# Fitting a nanobody to a cupin surface

How does a protein grip a surface where oily side chains and charges lie side by side? Covering a nonpolar patch releases water, but covering a charge strips away water that the charge needs. That was the problem posed by this site on a cupin domain-containing protein from Azovibrio restrictus. Every structure and binding outcome described here came from computation, not from measurement.

The target sequence: MTAIIHFSTAQAEASLDHPRPERLLSAHNPARLTRNFYTHASGALSAGEWCCEPGRWRIAFAAGKAEYFHVLEGRLSIADESGLAVHFRAGEGGVIPAGFTGVFTVHEAVRKHYVVFELGDAQ

The starting nanobody: QVQLQESGGGLVQAGGSLRLSCAASGSTSDIYMMGWYRQAPGKQRELVAVIFGGITLYADSVKGRFTISRDNAKNTVYLQMDSLRPEDTAVYYCNAKTSGRRFREYWGQGTQVTVSS

Predicted structure:
């Protein structure tokens, strides 16, 4: 039977990655740790938690990808191509919309919850 | 500034256990990650375990045998090492990272762990 998943008590393997070097904008390449707790059977929706060291890198979301997030600790900002930045700290959330291109900056080490929605490539 | 002091190393027979401790002192309020690395003779330093925002990550070679934990009140990180193997023989280094106004990384002096067959 399908069960409710509680992020604080559920088990999930942590994974480690880093921004790709060609997108990196900070001297230190920040470590990013993810625990993904749920992926819908379609693959289109996933949810979990994410921690990231201070750093700065370019992001580009595909046309079918969007992300909701809620910051639990730390500070981050997301700037569009014009340089207009939106800032987030603990207790604040936002959406990175489909097709967004810009710069993701972690100012103080971040912990956040996320939900990613990603449709497959449309033809 | 942060100072790190490791303890708990020593000589142990294969299959045995050791518990390492690393106490952080100084300006510790901005520490967001602590961890353990090790370096065997003639090898590069490698990650053993880290703890970051309550998430723990282990090297594949130690998963299921080693456990990292942190006591935030004491600013101390522990590495419980069970089912030790001769291949675990190395100097173990504590690491801490801070995020204040800029990223900084601190290392302890290391503690020797020797596992005899």
């Amino acid at each position: 039977m399908t069960a409710i998943i509680h992020f604080s008590t559920a088990q999930a393997e942590a994974s480690l990655d880093h921004p790709r070097p060609e997108r990196l904008l900070s001297a230190h390449n920040p470590a990013r740790l993810t625990r993904n707790f749920y992926t819908h059977a379609s693959g289109a929706l996933s949810a979990g938690e994410w921690c990231c060291e201070p750093g700065r890198w370019r992001i580009a979301f595909a046309a079918g990808k969007a992300e909701y997030f809620h910051v639990l600790e730390g500070r981050l900002s997301i700037a569009d191509e014009s340089g207009l930045a939106v800032h987030f700290r603990a207790g604040e959330g936002g959406v990175i919309p489909a097709g967004f291109t810009g710069v993701f900056t972690v100012h103080e080490a971040v912990r956040k919850h996320y939900v990613v929605f990603e449709l497959g490539d449309a033809q | 500034q942060v100072q790190l002091q490791e303890s708990g190393g020593g000589l142990v027979q294969a299959g045995g256990s050791l518990r390492l401790s690393c106490a952080a002192s100084g300006s510790t309020s901005d520490i967001y990650m602590m961890g353990w690395y090790r370096q065997a003779p003639g090898k590069q330093r490698e990650l053993v375990a880290v703890i970051f925002g309550g998430i723990t990550l282990y090297a594949d070679s130690v998963k299921g045998r080693f456990t990292i934990s942190r006591d935030n009140a004491k600013n101390t990180v522990y590495l419980q090492m069970d089912s030790l193997r001769p291949e675990d023989t190395a100097v173990y280094y504590c690491n801490a990272k801070t995020s204040g106004r800029r990223f900084r990384e601190y290392w302890g002096q290391g503690t020797q762990v020797t596992v005899s067959s």

Residues are numbered sequentially along each chain, without an antibody numbering scheme. Of the nanobody's binding loops, CDR2 lay mainly across target strands, with Phe52 and Ile55 against the target's Leu33 and Cys51. In CDR1 and CDR3, Tyr32, Met33 and Lys97 gathered around the target's loop residue Glu53. Each round mutated the running best and was compared with it.

## CDR2 and the strands beneath it

Round 1 introduced Gly53Leu + Thr56Ile, and the predicted effect was strongly positive. The binder's Gly53 had only grazed the target's Cys51 and Arg111. Leucine settled against Ala109, Val110 and Arg111, and its backbone formed a hydrogen bond to Arg111. Position 56 hardly reached the target's Ala14 with either side chain. Filling the space at 53 was therefore the likelier cause, though neither mutation was tried alone. Both were carried forward.

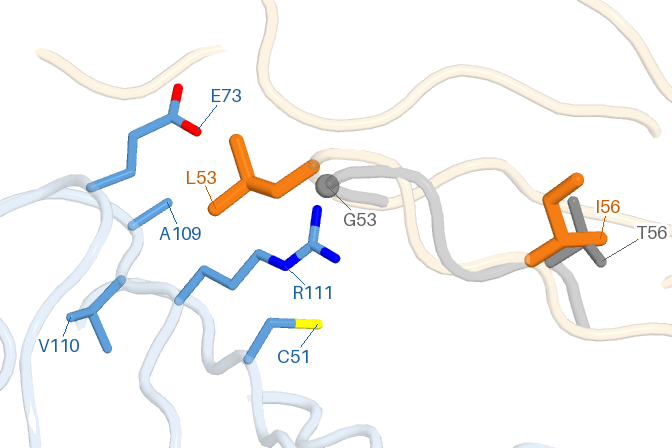
Gly53Leu + Thr56Ile near the target's Ala109, Val110 and Arg111, with old side chains in gray, new ones in orange and target residues in blue. These views use one predicted model apiece and draw its polar contacts as dashes; the text counts only contacts that most of the models share.

In round 2, Gly54Asn was predicted to bind worse. Asparagine leaned on the target's Arg111, which glycine had merely brushed, but the binder's Leu53 lost its backbone hydrogen bond to that residue. Glycine permits backbone shapes that other residues resist, and the loop may have needed one. Gly54 stayed.

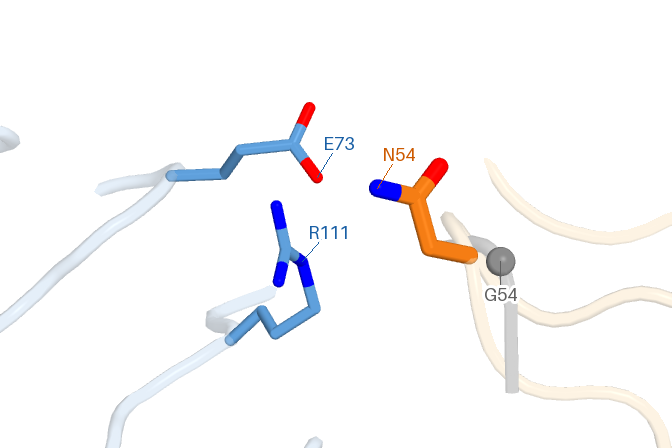
Gly54Asn beside the target's Glu73 and Arg111.

Leu57Tyr, in round 3, was expected to enhance affinity and joined the running best. Both side chains rested on the target's Ala14, Leu16 and Leu33, so new partners did not explain the gain. The broad aromatic ring plausibly covered this nonpolar patch more fully.

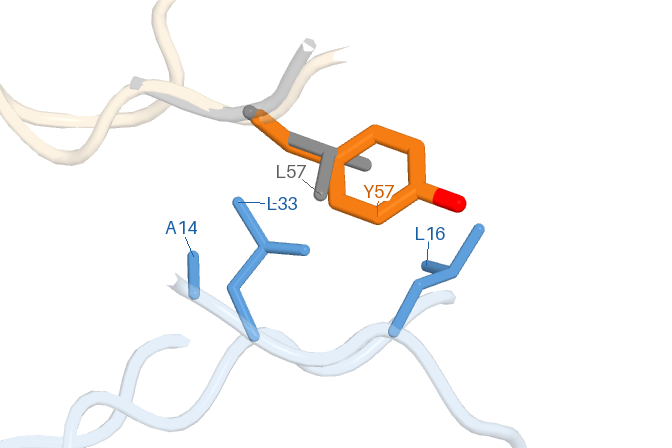
Leu57Tyr against the target's Ala14, Leu16 and Leu33.

Round 4 brought Tyr57Thr, which was predicted to bind far worse. The short threonine gave up the target's Leu16 and Leu33 and scarcely reached Ala14, while the binder's Met33 came away from the target's Glu53. Tyrosine was kept, and the ordering of threonine, leucine and tyrosine suggested that this patch rewarded a large nonpolar surface.

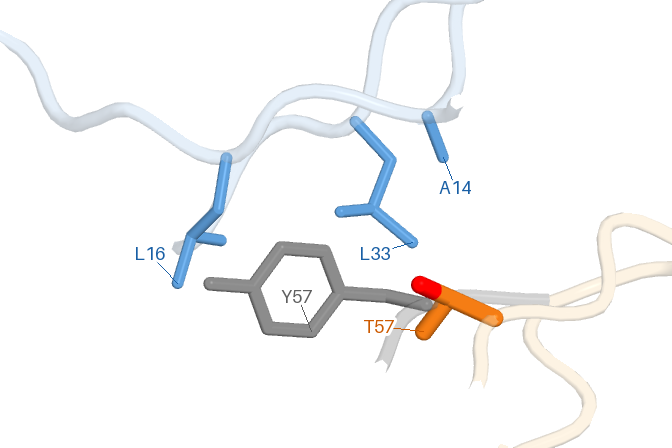
Tyr57Thr with the target's Ala14, Leu16 and Leu33.

## The loop around the target's Glu53

Round 5, Phe103Ser, left predicted affinity about the same. This CDR3 phenylalanine had lain against the target's His28, whereas serine only skimmed Pro54. The ring's contact apparently contributed little, but with nothing gained, Phe103 remained.

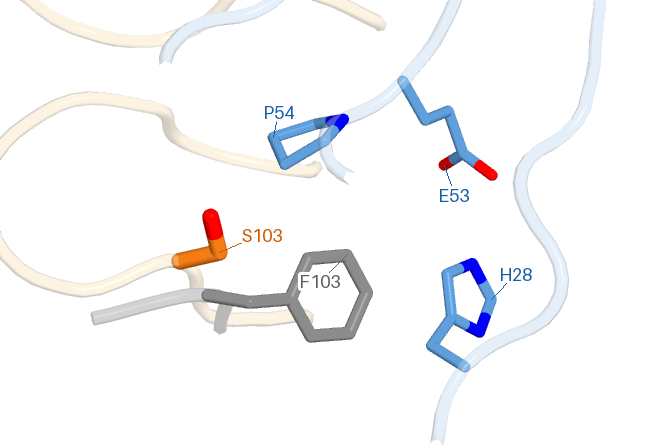
Phe103Ser near the target's His28, Glu53 and Pro54.

For Tyr32His in round 6, the predicted effect was negative. Histidine preserved the hydrogen bond to the target's Glu53 and the contact with Ala109, but no longer lay on Pro54. Aromatic rings pack well against proline, and losing that fit probably mattered. Tyrosine was retained.

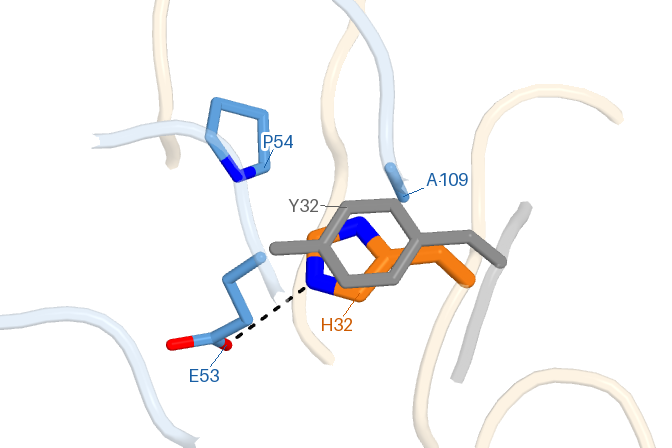
Tyr32His beside the target's Glu53, Pro54 and Ala109.

## Both sides of the target's Ala109–Arg111 stretch

Round 7 combined Gly54His + Ser99Val and was expected to reduce affinity sharply. Histidine contacted the target's Arg111 and hydrogen-bonded to Glu73. In CDR3, valine pressed on the target's Pro54, which serine had only just reached. Yet the backbone hydrogen bond from the binder's Leu53 to Arg111 vanished, as it had with Gly54Asn. That recurrence cast suspicion on replacing the glycine, although valine could have shared the blame. Neither was adopted.

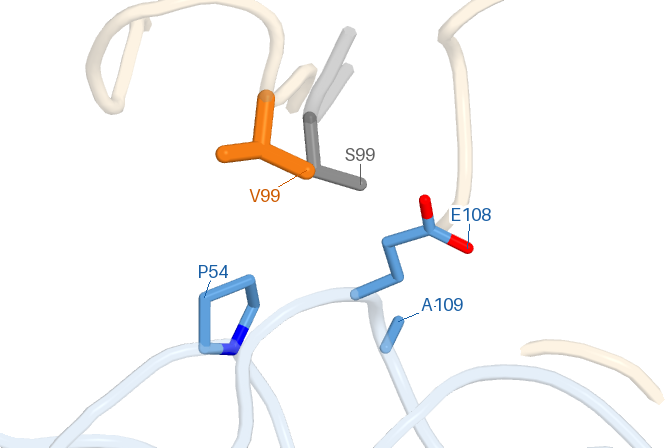
Ser99Val near the target's Pro54, Glu108 and Ala109.

## The target's strand surface from Leu33 to Cys52

With Phe52His + Phe103Gln, round 8 was predicted to bind worse, and the pair was dropped. Histidine held on to the target's Cys51, Cys52 and Glu53 but lost Leu33. Glutamine left His28 for Pro54 and a hydrogen bond to Glu53. Since the ring at 103 had already seemed dispensable, a smaller, polar residue on the largely nonpolar surface under position 52 was the more plausible culprit.

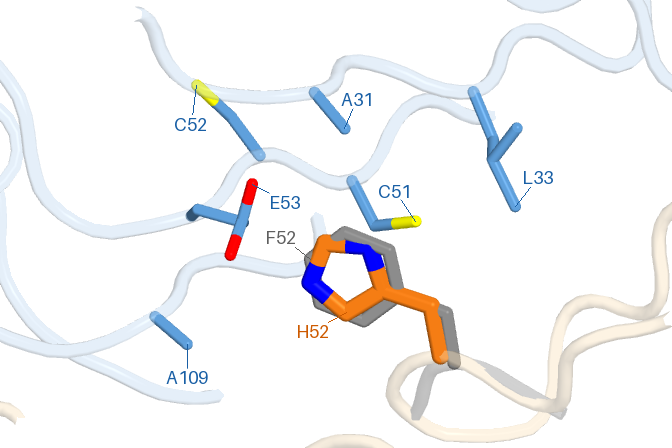
Phe52His over the target's Leu33, Cys51, Cys52 and Glu53.

Ile55Asp, in round 9, had an essentially neutral predicted effect. Isoleucine had covered the target's Leu33, Arg35, Glu49 and Cys51. Aspartate made a salt bridge with Arg35, but abandoned Leu33 and put its negative charge close to Glu49. Attraction, repulsion and lost packing may have roughly cancelled. Ile55 stayed for the next round.

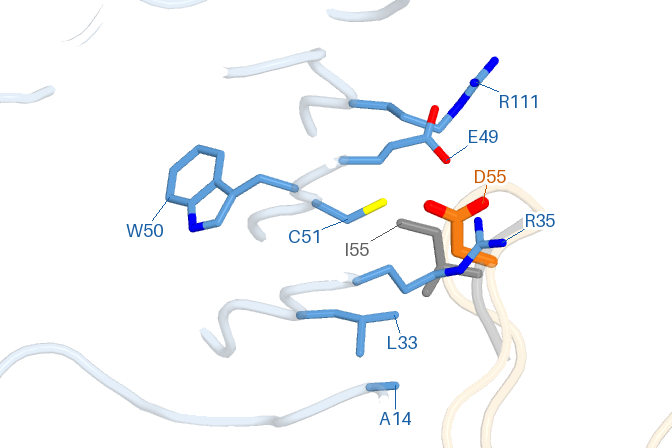
Ile55Asp among the target's Leu33, Arg35, Glu49 and Cys51.

## The space beside the target's Val110

Round 10 tested Leu53Gln, which was expected to reduce affinity. Glutamine kept the backbone hydrogen bond to the target's Arg111 and added hydrogen bonds to Glu73 and to the backbone of Ala109 and Arg111, while losing Val110. Polar groups must shed water before pairing with each other, so these bonds may not have repaid the loss of leucine's nonpolar fit. Leucine was kept.

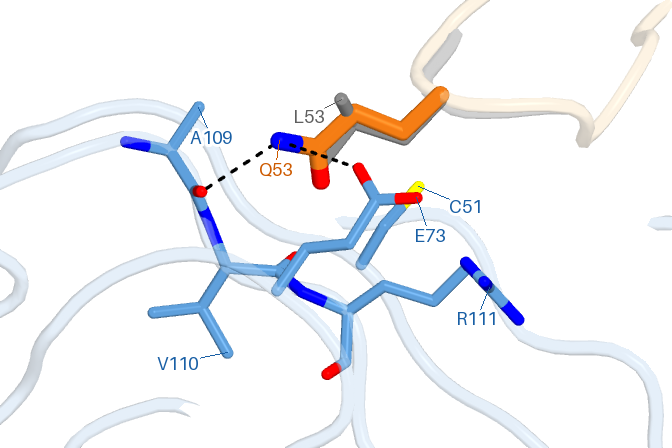
Leu53Gln with the target's Glu73, Ala109, Val110 and Arg111.

The predicted effect of Leu53Thr + Tyr57Leu, in round 11, was strongly negative. Threonine retained the backbone hydrogen bond but none of leucine's packing on the target's Ala109, Val110 and Arg111. Leucine at 57 fell short of the target's Leu16, and the binder's Met33 lost the target's Glu53. Undoing round 3 probably accounted for some of the decline, and the smaller side chain at 53 for more. Both were discarded.

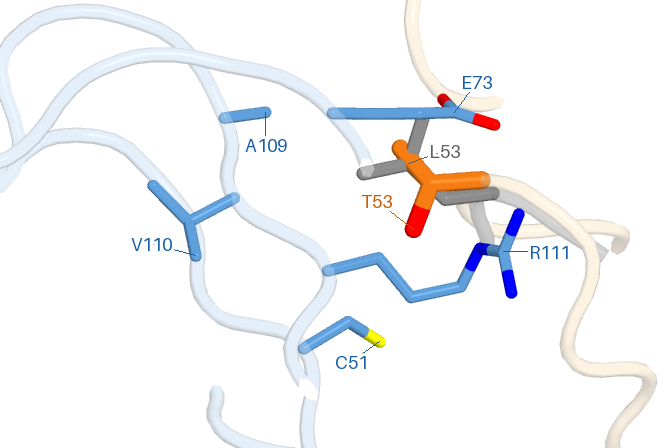
Leu53Thr beside the target's Ala109, Val110 and Arg111.

## CDR2 and CDR3 across the strands and loops

Round 12 paired Ile55Met + Ser99Asp and was predicted to bind better. Methionine, long and flexible, kept isoleucine's partners and extended to the target's Ala14 and Trp50. Aspartate turned serine's glancing contacts into packing on the target's Pro54 and Glu108, with a hydrogen bond to the backbone of Ala109. Either mutation could have supplied the gain, and both entered the running best.

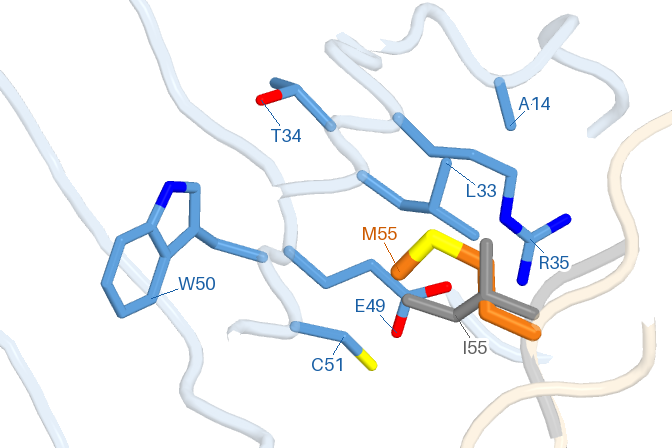
Ile55Met across the target's Ala14, Leu33, Arg35, Glu49, Trp50 and Cys51.

In round 13, Leu53His + Asp99Ile was expected to reduce affinity greatly. Histidine retained leucine's partners and added hydrogen bonds to the target's Glu73 and the Ala109 backbone. Isoleucine kept Pro54 but lost Glu108, and could not make aspartate's hydrogen bond. Burying a polar ring at 53, losing that bond at 99, or both might have been responsible. The running best was unchanged.

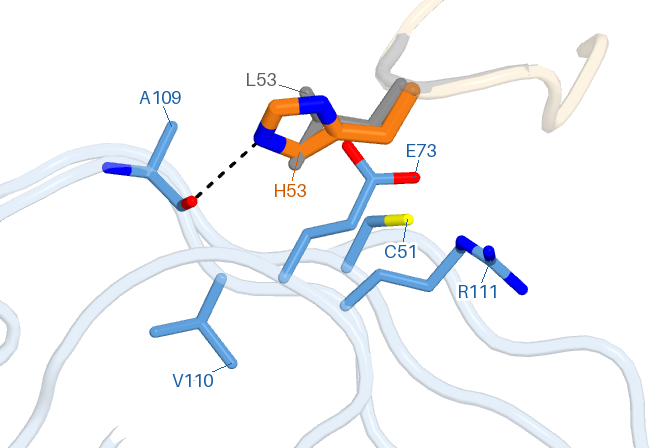
Leu53His among the target's Glu73, Ala109, Val110 and Arg111.

## The target's Glu53 and its neighbours

Round 14, Tyr32Arg + Leu53Ile, was predicted to bind much worse. Despite its positive charge, arginine made no salt bridge with the target's Glu53; of tyrosine's partners, it kept only Ala109. Isoleucine, which branches closer to the backbone than leucine, lost Val110 and Arg111 along with the backbone hydrogen bond. Shape seemed to matter at both positions, though their costs could not be separated. Neither mutation was kept.

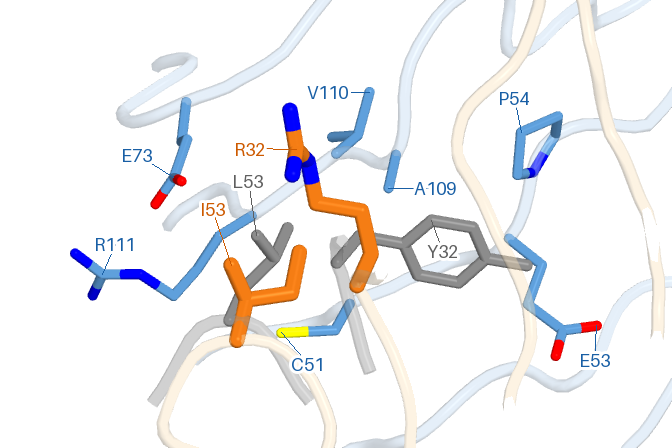
Tyr32Arg + Leu53Ile near the target's Glu53, Pro54, Ala109, Val110 and Arg111.

For Lys97Leu in round 15, the predicted effect was negative. The CDR3 lysine had formed a salt bridge with the target's Glu53, which the shorter, uncharged leucine hardly reached. This presumably left a partly covered carboxylate without a countercharge. Lysine remained.

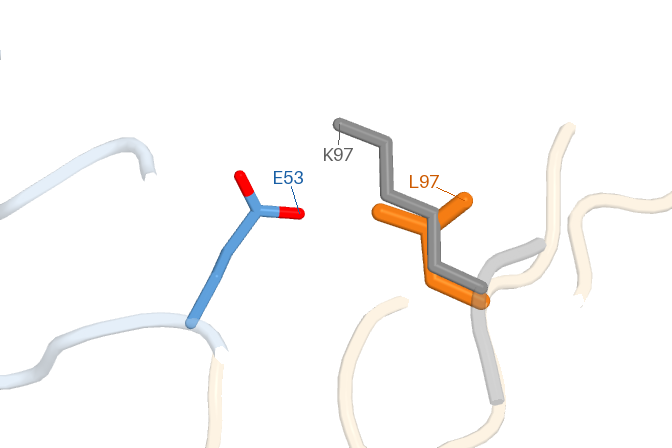
Lys97Leu facing the target's Glu53.

Phe52Met, in round 16, was expected to enhance affinity and was carried forward. Methionine kept the target's Leu33, Cys51, Cys52 and Glu53 while giving up Ala109, and the binder's Met55 gained the target's Thr34. Those shifts offered no clear explanation. Perhaps a flexible nonpolar chain fitted more comfortably than a rigid ring while preserving the Leu33 contact that histidine had lost.

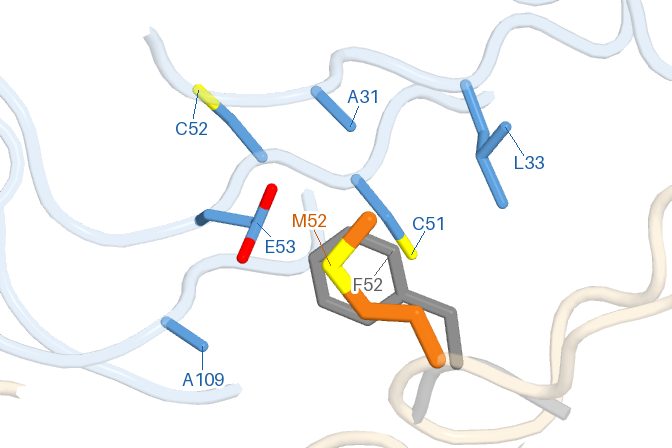
Phe52Met over the target's Leu33, Cys51, Cys52 and Glu53.

Round 17 applied Tyr32Asp + Lys97Ile, with a strongly negative predicted effect. Tyrosine's hydrogen bond and lysine's salt bridge to the target's Glu53 both disappeared, and position 32 lost Pro54. The disturbance spread, as the binder's Asp99 lost its backbone partner and Tyr57 left the target's Ala14. Removing a positive charge and adding a negative one near a glutamate probably compounded the lost packing. The pair was set aside.

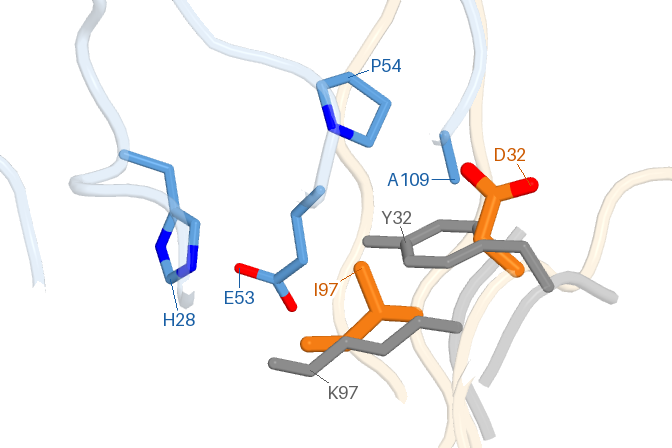
Tyr32Asp + Lys97Ile around the target's Glu53, Pro54 and Ala109.

With Lys97Arg in round 18, predicted affinity was essentially unchanged. Arginine reproduced lysine's packing and salt bridge with the target's Glu53, suggesting that either long, positive side chain could serve. The running best kept lysine.

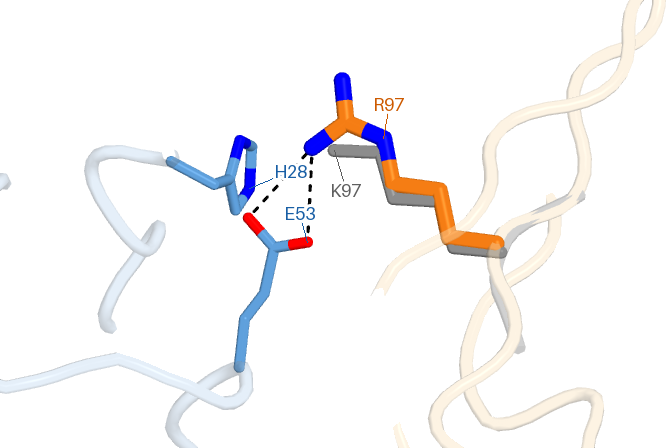
Lys97Arg near the target's His28 and Glu53.

## The assembled interface

The best design overall was the one from round 16, carrying Phe52Met + Gly53Leu + Ile55Met + Thr56Ile + Leu57Tyr + Ser99Asp. It was predicted to bind far better than the starting nanobody. Its confidently modelled interface also included a salt bridge between the framework's Lys63 and the target's Glu13, whose contribution was never tested.

Its sequence: QVQLQESGGGLVQAGGSLRLSCAASGSTSDIYMMGWYRQAPGKQRELVAVIMLGMIYYADSVKGRFTISRDNAKNTVYLQMDSLRPEDTAVYYCNAKTDGRRFREYWGQGTQVTVSS

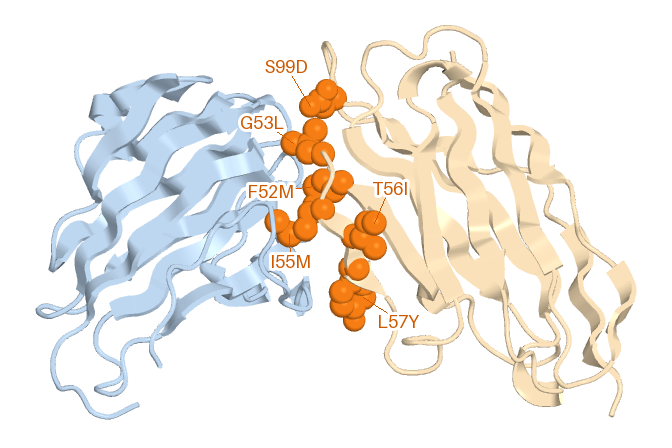
The whole final complex, with the target in pale blue, the binder in pale orange and side chains that differ from the start as orange spheres.

## What this target wants from a binder

Across the strands, the predictions favored well-fitted nonpolar side chains in CDR2: methionine at 52 over the target's Leu33 and Cys51, leucine at 53 against Ala109 through Arg111, and tyrosine at 57 on Ala14, Leu16 and Leu33. They favored keeping Gly54, apparently to preserve the neighbouring backbone hydrogen bond to Arg111.

Around the target's Glu53 and Pro54, they favored tyrosine at binder position 32, for both its ring and its hydrogen bond, and lysine or arginine at 97. Met55 and Asp99 were supported only as a pair, Ile56 was never assessed alone, and position 103 tolerated losing its ring.

The predictions argued against shrinking the side chain at 57, removing the charge at 97, or making 52 or 53 polar. Extra hydrogen bonds and salt bridges did not improve predicted binding where they came at the expense of nonpolar packing.